# Fitting a helical minibinder to RsfS

A tryptophan on a β-strand, with hydrophobic side chains and an aspartate nearby, is the landmark of this site on the ribosomal silencing factor RsfS from Candidatus Aerophobetes. A 92-residue minibinder meets the site with its second and third helices. All structures and binding effects here are computed, not measured, and may be mistaken.

Target sequence: MRISRRKRDLIPKRLIKDAIKIVEDKKAKDIVLLNLKEISTITDYFIICGGESSLHMRSIAQELEENLSKQGVTLLNPKDFMNNRWILLDFGSIVVHIFSQAGRDFYQLERLWADAGKTIVSDQ

Starting binder: MKKPKILVLYDPNDPERSEKYVKKMKEVAKERNVEAVVILAEELGINPQGMLSLARRVDEQIEKNGKKNYDKLIKYLIRVTKWIEKVRKKLQ

Backbone model:
């Protein structure tokens, strides 16, 4: 059975593309895209990336929220951009996780989802 | 053997929603022979606001789709619960 990919597929794919470009332009480290569609119903994708400092993490989060808001994509969870280990941004069909290096190593969120479709966008 | 376990997050800043969510999750877990353990989000020690956001999405999926997605949601929650327990042991 095939589901139409018209307007609905375009919106999620454009959202993913735009979110990835934003985190790349902000020099986020080790950007990874996880496809959760077949293993979870809570969201379609995780974007996981790193910041080099709490200020860098906040800068990435602010740019995501500001840019996606201009496209009509609202942050659905309360802002917690002062978190210095793990900032979580819920945009509905995607959830963006911004970790410090220490937080990323400690939580190992990617290993929890090792069975998800994984795309390494940046490994530096 | 042992029943799998899920953690059900309680937000003390929104007790009415939390009580409804806990009741729903206990019912869903009971139907699947899964133990539901209620915990305050702040007691997790793991990004409480982020974890509450994901719990809200679980609540929405149950309310929106009814029983259609319960098996996937319970599998998701069992996986996340095991991960939370491992992380919390490292915090000790």
């Amino acid at each position: 059975m095939r589901i139409s990919r018209r307007k609905r597929d375009l919106i999620p794919k454009r959202l993913i593309k735009d979110a990835i470009k934003i985190v790349e332009d902000k020099k986020a480290k080790d950007i990874v895209l996880l496809n959760l569609k077949e293993i979870s119903t809570i969201t379609d994708y995780f974007i996981i990336c790193g910041g080099e400092s709490s200020l860098h993490m906040r800068s990435i989060a602010q740019e995501l929220e500001e840019n996606l808001s201009k496209q009509g994509v609202t942050l659905l969870n309360p802002k917690d951009f002062m978190n210095n280990r793990w900032i979580l941004l819920d945009f509905g069909s995607i959830v963006v996780h911004i970790f410090s290096q220490a937080g990323r190593d400690f939580y190992q969120l990617e290993r929890l989802w090792a069975d998800a479709g994984k795309t390494i966008v940046s490994d530096q | 053997m042992k029943k799998p376990k899920i953690l059900v997050l309680y937000d003390p800043n929104d007790p009415e929603r939390s009580e409804k969510y806990v009741k729903k999750m206990k019912e869903v877990a009971k139907e699947r022979n899964v133990e539901a353990v209620v915990i305050l989000a702040e007691e997790l020690g793991i990004n409480p606001q982020g974890m509450l956001s994901l719990a809200r999405r679980v609540d929405e999926q149950i309310e929106k789709n009814g029983k259609k997605n319960y098996d996937k949601l319970i599998k998701y929650l069992i996986r996340v619960t095991k991960w939370i327990e491992k992380v919390r042991k490292k915090l000790q």

The landmark is target W86, initially touched by binder I46, N47 and W83. Helix 2 also reaches target L88, D90 and I42, while helix 3 runs past target F106, Y107, L112 and W113. Each trial makes one substitution in the incumbent, the best design so far, and is judged against it.

## Trial 1: W83F

Binder W83, in helix 3, packs against target W86, Y107, L109 and L112 and hydrogen-bonds to the backbone of Y107. With phenylalanine in its place, predicted affinity stands below that of the incumbent.

F83 touches the same residues but has no ring NH to donate a hydrogen bond. Binder L54 also loses target L88, and binder V80 loses target W113. The pocket seems to favor both the size and the polar edge of an indole, and W83 stays.

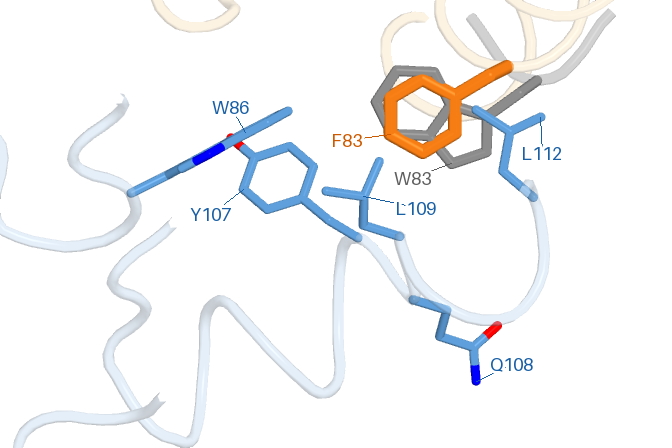
W83F beside target W86, Y107, L109 and L112, with the old side chain gray, the new one orange and target residues blue. In every panel, a dashed line is a polar contact in that particular model; the description keeps to bonds found in a majority of the models.

## Trial 2: V58I

Binder V58, in helix 2, only grazes target I42. Lengthening it to isoleucine gives a predicted loss of affinity.

I58 packs against I42, and binder K72 reaches target I39, but binder L54 separates from target L88. These changes do not clearly explain the loss, though they suggest that extra hydrocarbon alone is of little use here. The substitution is dropped.

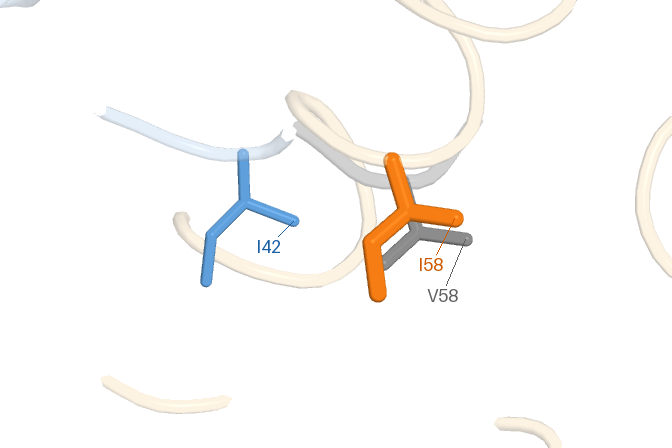
V58I beside target I42.

## Trial 3: N47Q

Binder N47, in helix 2, packs against target W86 and hydrogen-bonds to its backbone. If it becomes glutamine, the incumbent is predicted to be outperformed.

Q47 keeps both interactions and also reaches target L88. Binder Q49, S53 and V58 gain packing on target P78, D90 and I42, respectively. In exchange, binder I46 leaves target Y107, L54 leaves L88, and R57 loses its hydrogen bond to G92. The extra methylene probably lets the amide hold the strand while the helix settles differently. N47Q is carried forward.

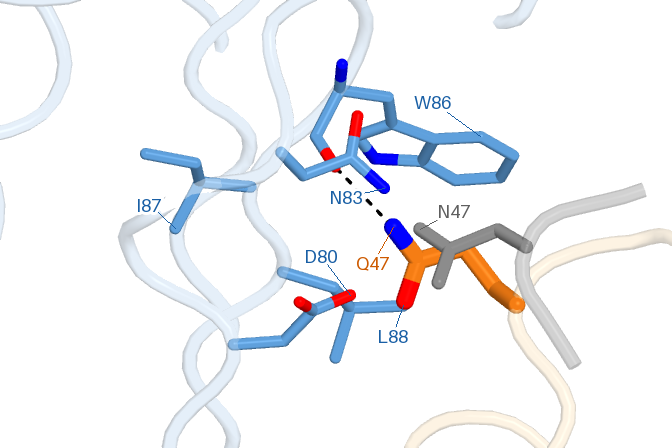
N47Q among target D80, N83, W86 and L88.

## Trial 4: R57Q

Binder R57, in helix 2, forms a salt bridge with target D90, hydrogen-bonds to the backbone of I42, and packs against I42 and G92. The R57Q form is predicted to grip the target far less tightly.

Q57 still touches I42 and hydrogen-bonds to D90, but the charge pairing and the backbone bond are gone. Along the helix, binder I46 and Q47 lose target W86 and L88, respectively. A shorter, neutral amide apparently cannot replace a guanidinium group that links an acid to a neighboring loop. R57 remains.

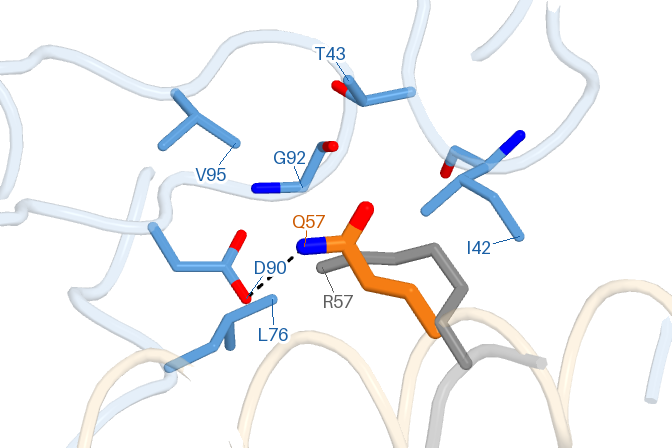
R57Q with target I42, D90 and G92.

## Trial 5: V58E

In the incumbent, binder V58 packs against target I42. With glutamate at this position, modelled affinity rises above that of the incumbent.

E58 retains I42 and both packs against and hydrogen-bonds to target T41. The binder shifts, bringing its M51 onto target F46 and W86 and moving its I46 from W86 to D80. Binder Q47 and Q49 give up target L88 and P78.

Glutamate offers a hydrocarbon stem for I42 and a polar tip for T41, whereas isoleucine offers only hydrocarbon. That may explain their different outcomes, although the new pose could also contribute. V58E joins N47Q in the incumbent.

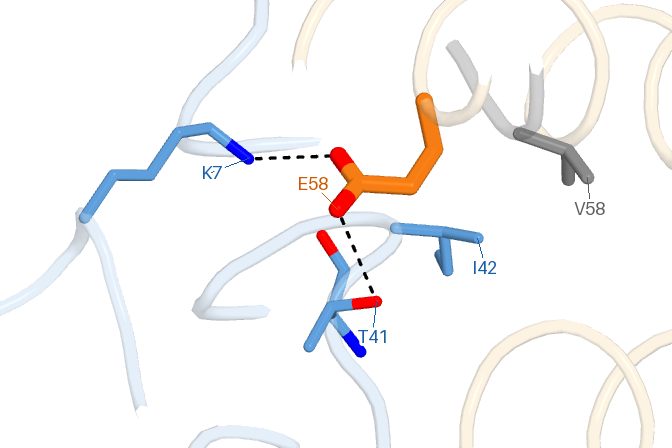
V58E beside target T41 and I42.

## Trial 6: G50V

Binder G50, in helix 2, makes only glancing contact with target L88. Giving it a valine side chain brings a predicted loss of affinity.

V50 packs against target W86 and L88, and binder R57 regains its bond to target G92. However, binder L54 loses target V95 and binder I46 loses target D80. The branched side chain may act as a wedge where glycine lets the helix lie close to the sheet. G50 is retained.

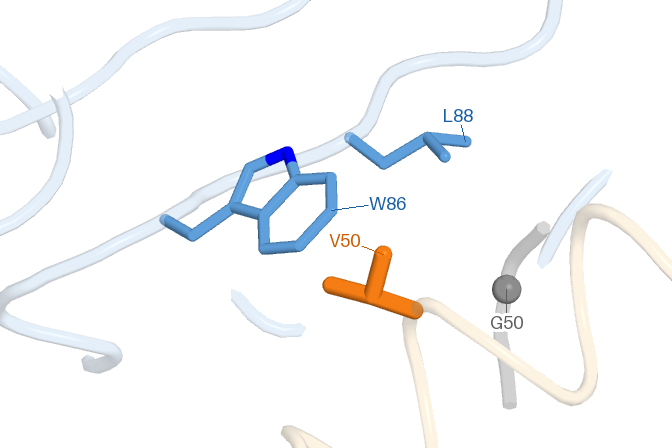
G50V facing target W86 and L88.

## Trial 7: V87I

Binder V87, in helix 3, rests against target F106 and Y107. If isoleucine replaces it, the incumbent is expected to be roughly matched as a binder.

I87 touches the same rings and finds no new partner. Valine seems to cover this aromatic patch adequately, so the incumbent is unchanged.

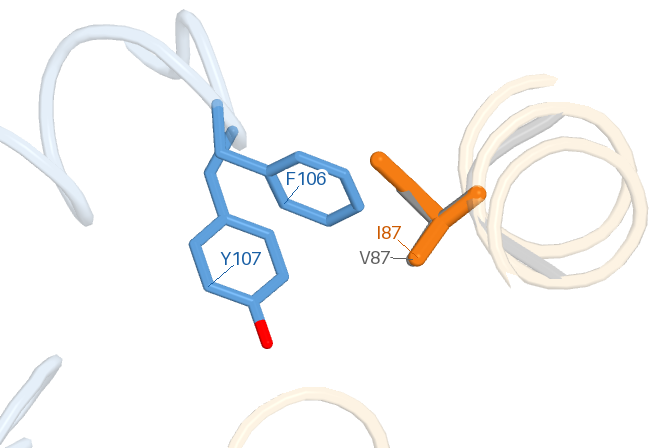
V87I against target F106 and Y107.

## Trial 8: K67D

Binder K67 lies in the loop between helices 2 and 3 and has no lasting contact with the target. The K67D form is predicted to hold the target about as tightly.

D67 also lacks a steady partner, although binder M51 gains packing on target L88. Reversing a charge probably matters little when neither side chain engages the target. The substitution is not kept.

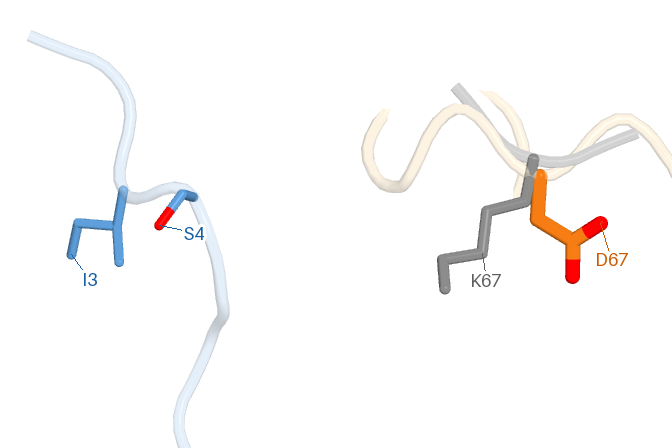
K67D with target I3 and S4.

## Trial 9: N69D

Binder N69, in the same loop, now just brushes target R2. After substitution with aspartate, predicted affinity is about level with that of the incumbent.

An acid near an arginine might form a salt bridge, but D69 makes no persistent target contact. The target's N-terminal segment may be too mobile to provide a partner. N69 stays.

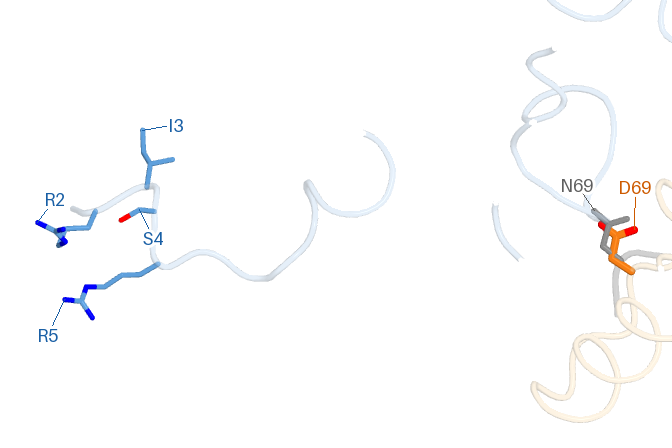
N69D with target R2, I3, S4 and R5.

## Trial 10: N69Y

Binder N69, with its faint contact to target R2, next becomes tyrosine. The variant shows a large predicted loss of affinity.

Y69 packs against target T41 and hydrogen-bonds to it, but the binder moves. Its M51 leaves target F46 and W86, and its I46 returns from D80 to W86, while Q47 and Q49 recover target L88 and P78. This reverses the rearrangement that accompanied V58E. The bulky ring, unlike the small aspartate, seems to win a local contact at the cost of the overall fit, and it is rejected.

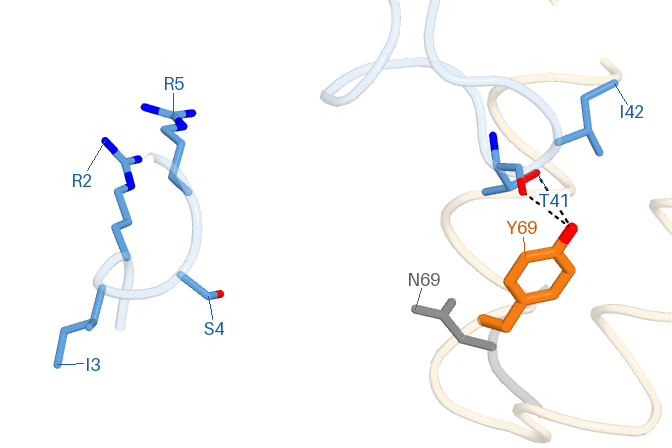
N69Y with target T41, I42 and the segment from R2 to R5.

## Trial 11: K67E

Binder K67, still without a steady partner, is changed to glutamate. The prediction is that this variant about equals the incumbent as a binder.

E67 makes no stable contact either. Since lysine, aspartate and glutamate all fare alike, charge here appears to have little bearing on the interface. The incumbent keeps its lysine.

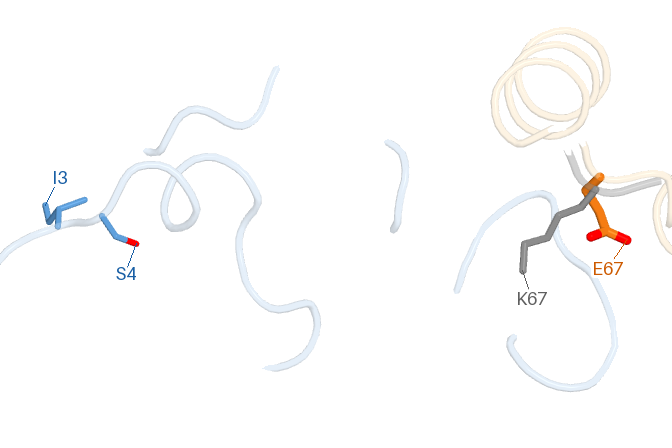
K67E with target I3 and S4.

## Trial 12: P48M

Binder P48, early in helix 2, lightly touches target W86. The P48M form is predicted to grip the target more tightly.

M48 itself only skims target W86 and Y107. The firmer changes lie farther along the helix, where binder M51 packs against target L88 and binder R57 hydrogen-bonds to the backbone of target G92. Removing proline's backbone constraint may let the helix seat better. This is uncertain, since each of those contacts has appeared separately in a variant that brought no gain. P48M joins N47Q and V58E.

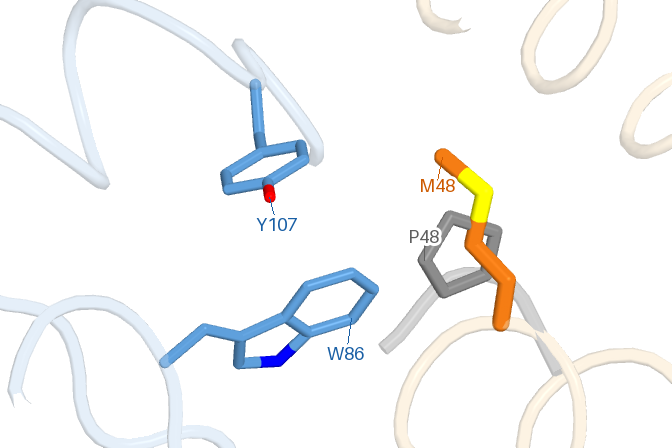
P48M near target W86 and Y107.

## Trial 13: Y76H

Binder Y76, in helix 3, packs against target I42 and W113. With histidine here, computed affinity falls below that of the incumbent.

H76 keeps both partners and adds a hydrogen bond to target S40, while binder R57 gains contact with target L76. The contacts alone therefore do not account for the loss. A smaller, more polar ring may cover these hydrophobic side chains less well, and Y76 is kept.

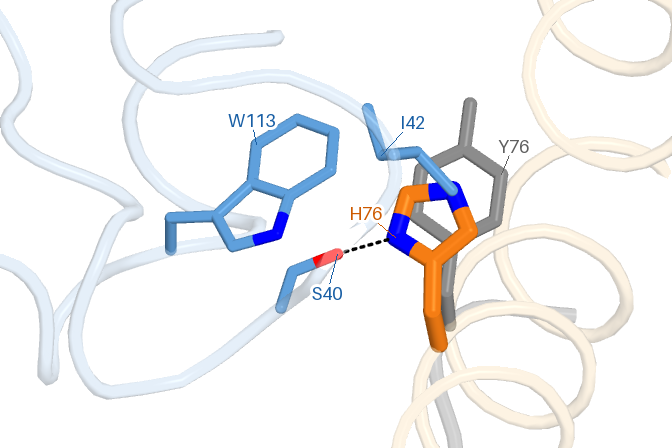
Y76H with target S40, I42 and W113.

## Trial 14: L54V

Binder L54, in the middle of helix 2, packs against target I42, F46, D90 and V95. Shortening it to valine gives a large predicted loss of affinity.

V54 has only marginal contact with target T43, D90 and V95. Binder R57 loses its bond to the target I42 backbone and picks up T43 and L76, while binder Y76 loses its packing on I42. Valine is probably too short to fill the hollow, and the disturbance spreads to both helices. L54 stays.

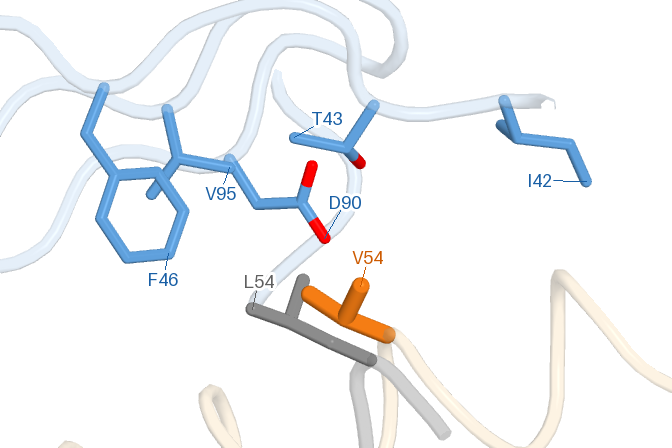
L54V among target I42, T43, F46, D90 and V95.

## Trial 15: W83V

Binder W83 still packs against target W86, Y107, L109 and L112 and bonds to the Y107 backbone. If valine takes its place, the incumbent is predicted to be by far the better binder.

V83 retains only Y107 and L112, and the hydrogen bond disappears. Binder M48 moves onto target W86 and Y107, but binder L54 loses target F46 and D90, and R57 loses its bond to I42. Phenylalanine gave up the hydrogen bond, and valine gives up much of the packing too, which plausibly explains why its penalty is large. The tryptophan is retained.

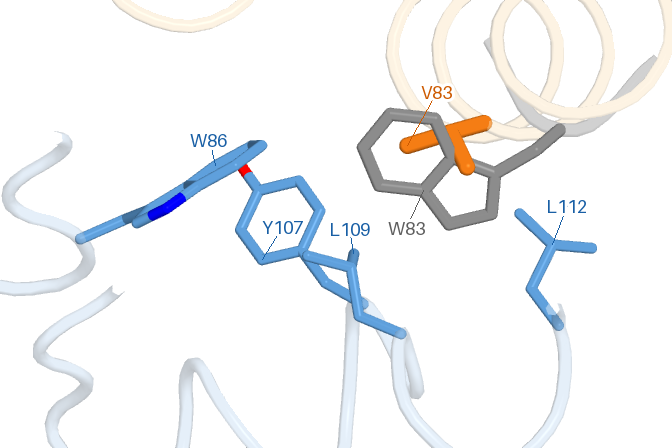
W83V among target W86, Y107, L109 and L112.

## Trial 16: V87L

Binder V87, against target F106 and Y107, is replaced by leucine. This form is expected to bind about as tightly as the incumbent.

L87 contacts the same rings, while binder L54 loses target F46. With valine, isoleucine and leucine performing similarly, the patch seems to tolerate a range of aliphatic shapes. The substitution is not adopted.

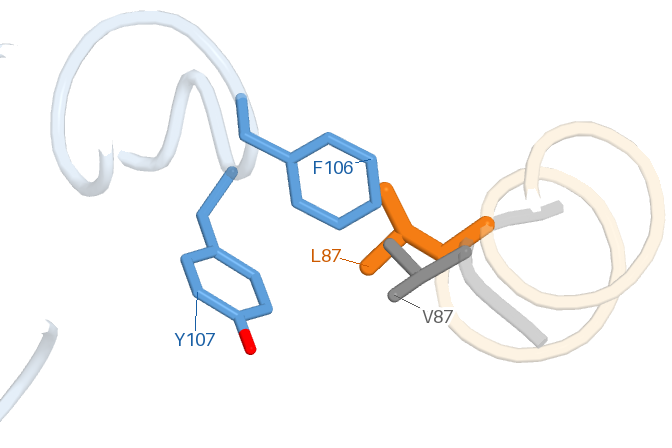
V87L against target F106 and Y107.

## The resulting design

The best design is the one from trial 12, carrying N47Q, P48M and V58E, all in helix 2. Its interface is modelled with confidence, and it is predicted to bind far better than the starting design.

Final binder: MKKPKILVLYDPNDPERSEKYVKKMKEVAKERNVEAVVILAEELGIQMQGMLSLARREDEQIEKNGKKNYDKLIKYLIRVTKWIEKVRKKLQ

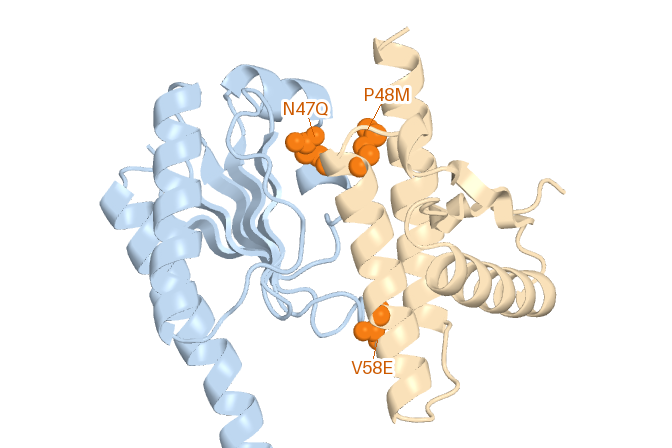
The final complex, with the target pale blue, the binder pale orange and the side chains that differ from the start as orange spheres.

## What this target wants from a binder

The predictions favor three anchors on the binder: tryptophan at 83 for the pocket of target W86, Y107, L109 and L112; leucine at 54 for the hollow by target I42, F46 and V95; and arginine at 57 for target D90 and the nearby backbone. Tyrosine is preferred to histidine at 76, against target I42 and W113.

Around these anchors, they favor polar side chains with reach: glutamine at 47 for the backbone of target W86, and glutamate at 58 for target T41. Methionine is preferred to proline at 48. Any of the branched aliphatic residues serves at 87, and charge at 67 matters little. Binder M51, K72, R79, K90 and L91 also contact the target, but their importance is untested.

The changes to avoid, according to the predictions, are shrinking the anchors, removing the charge at 57, and adding valine at 50, isoleucine at 58 or tyrosine at 69. A new contact appears to help only when the rest of the interface stays well seated.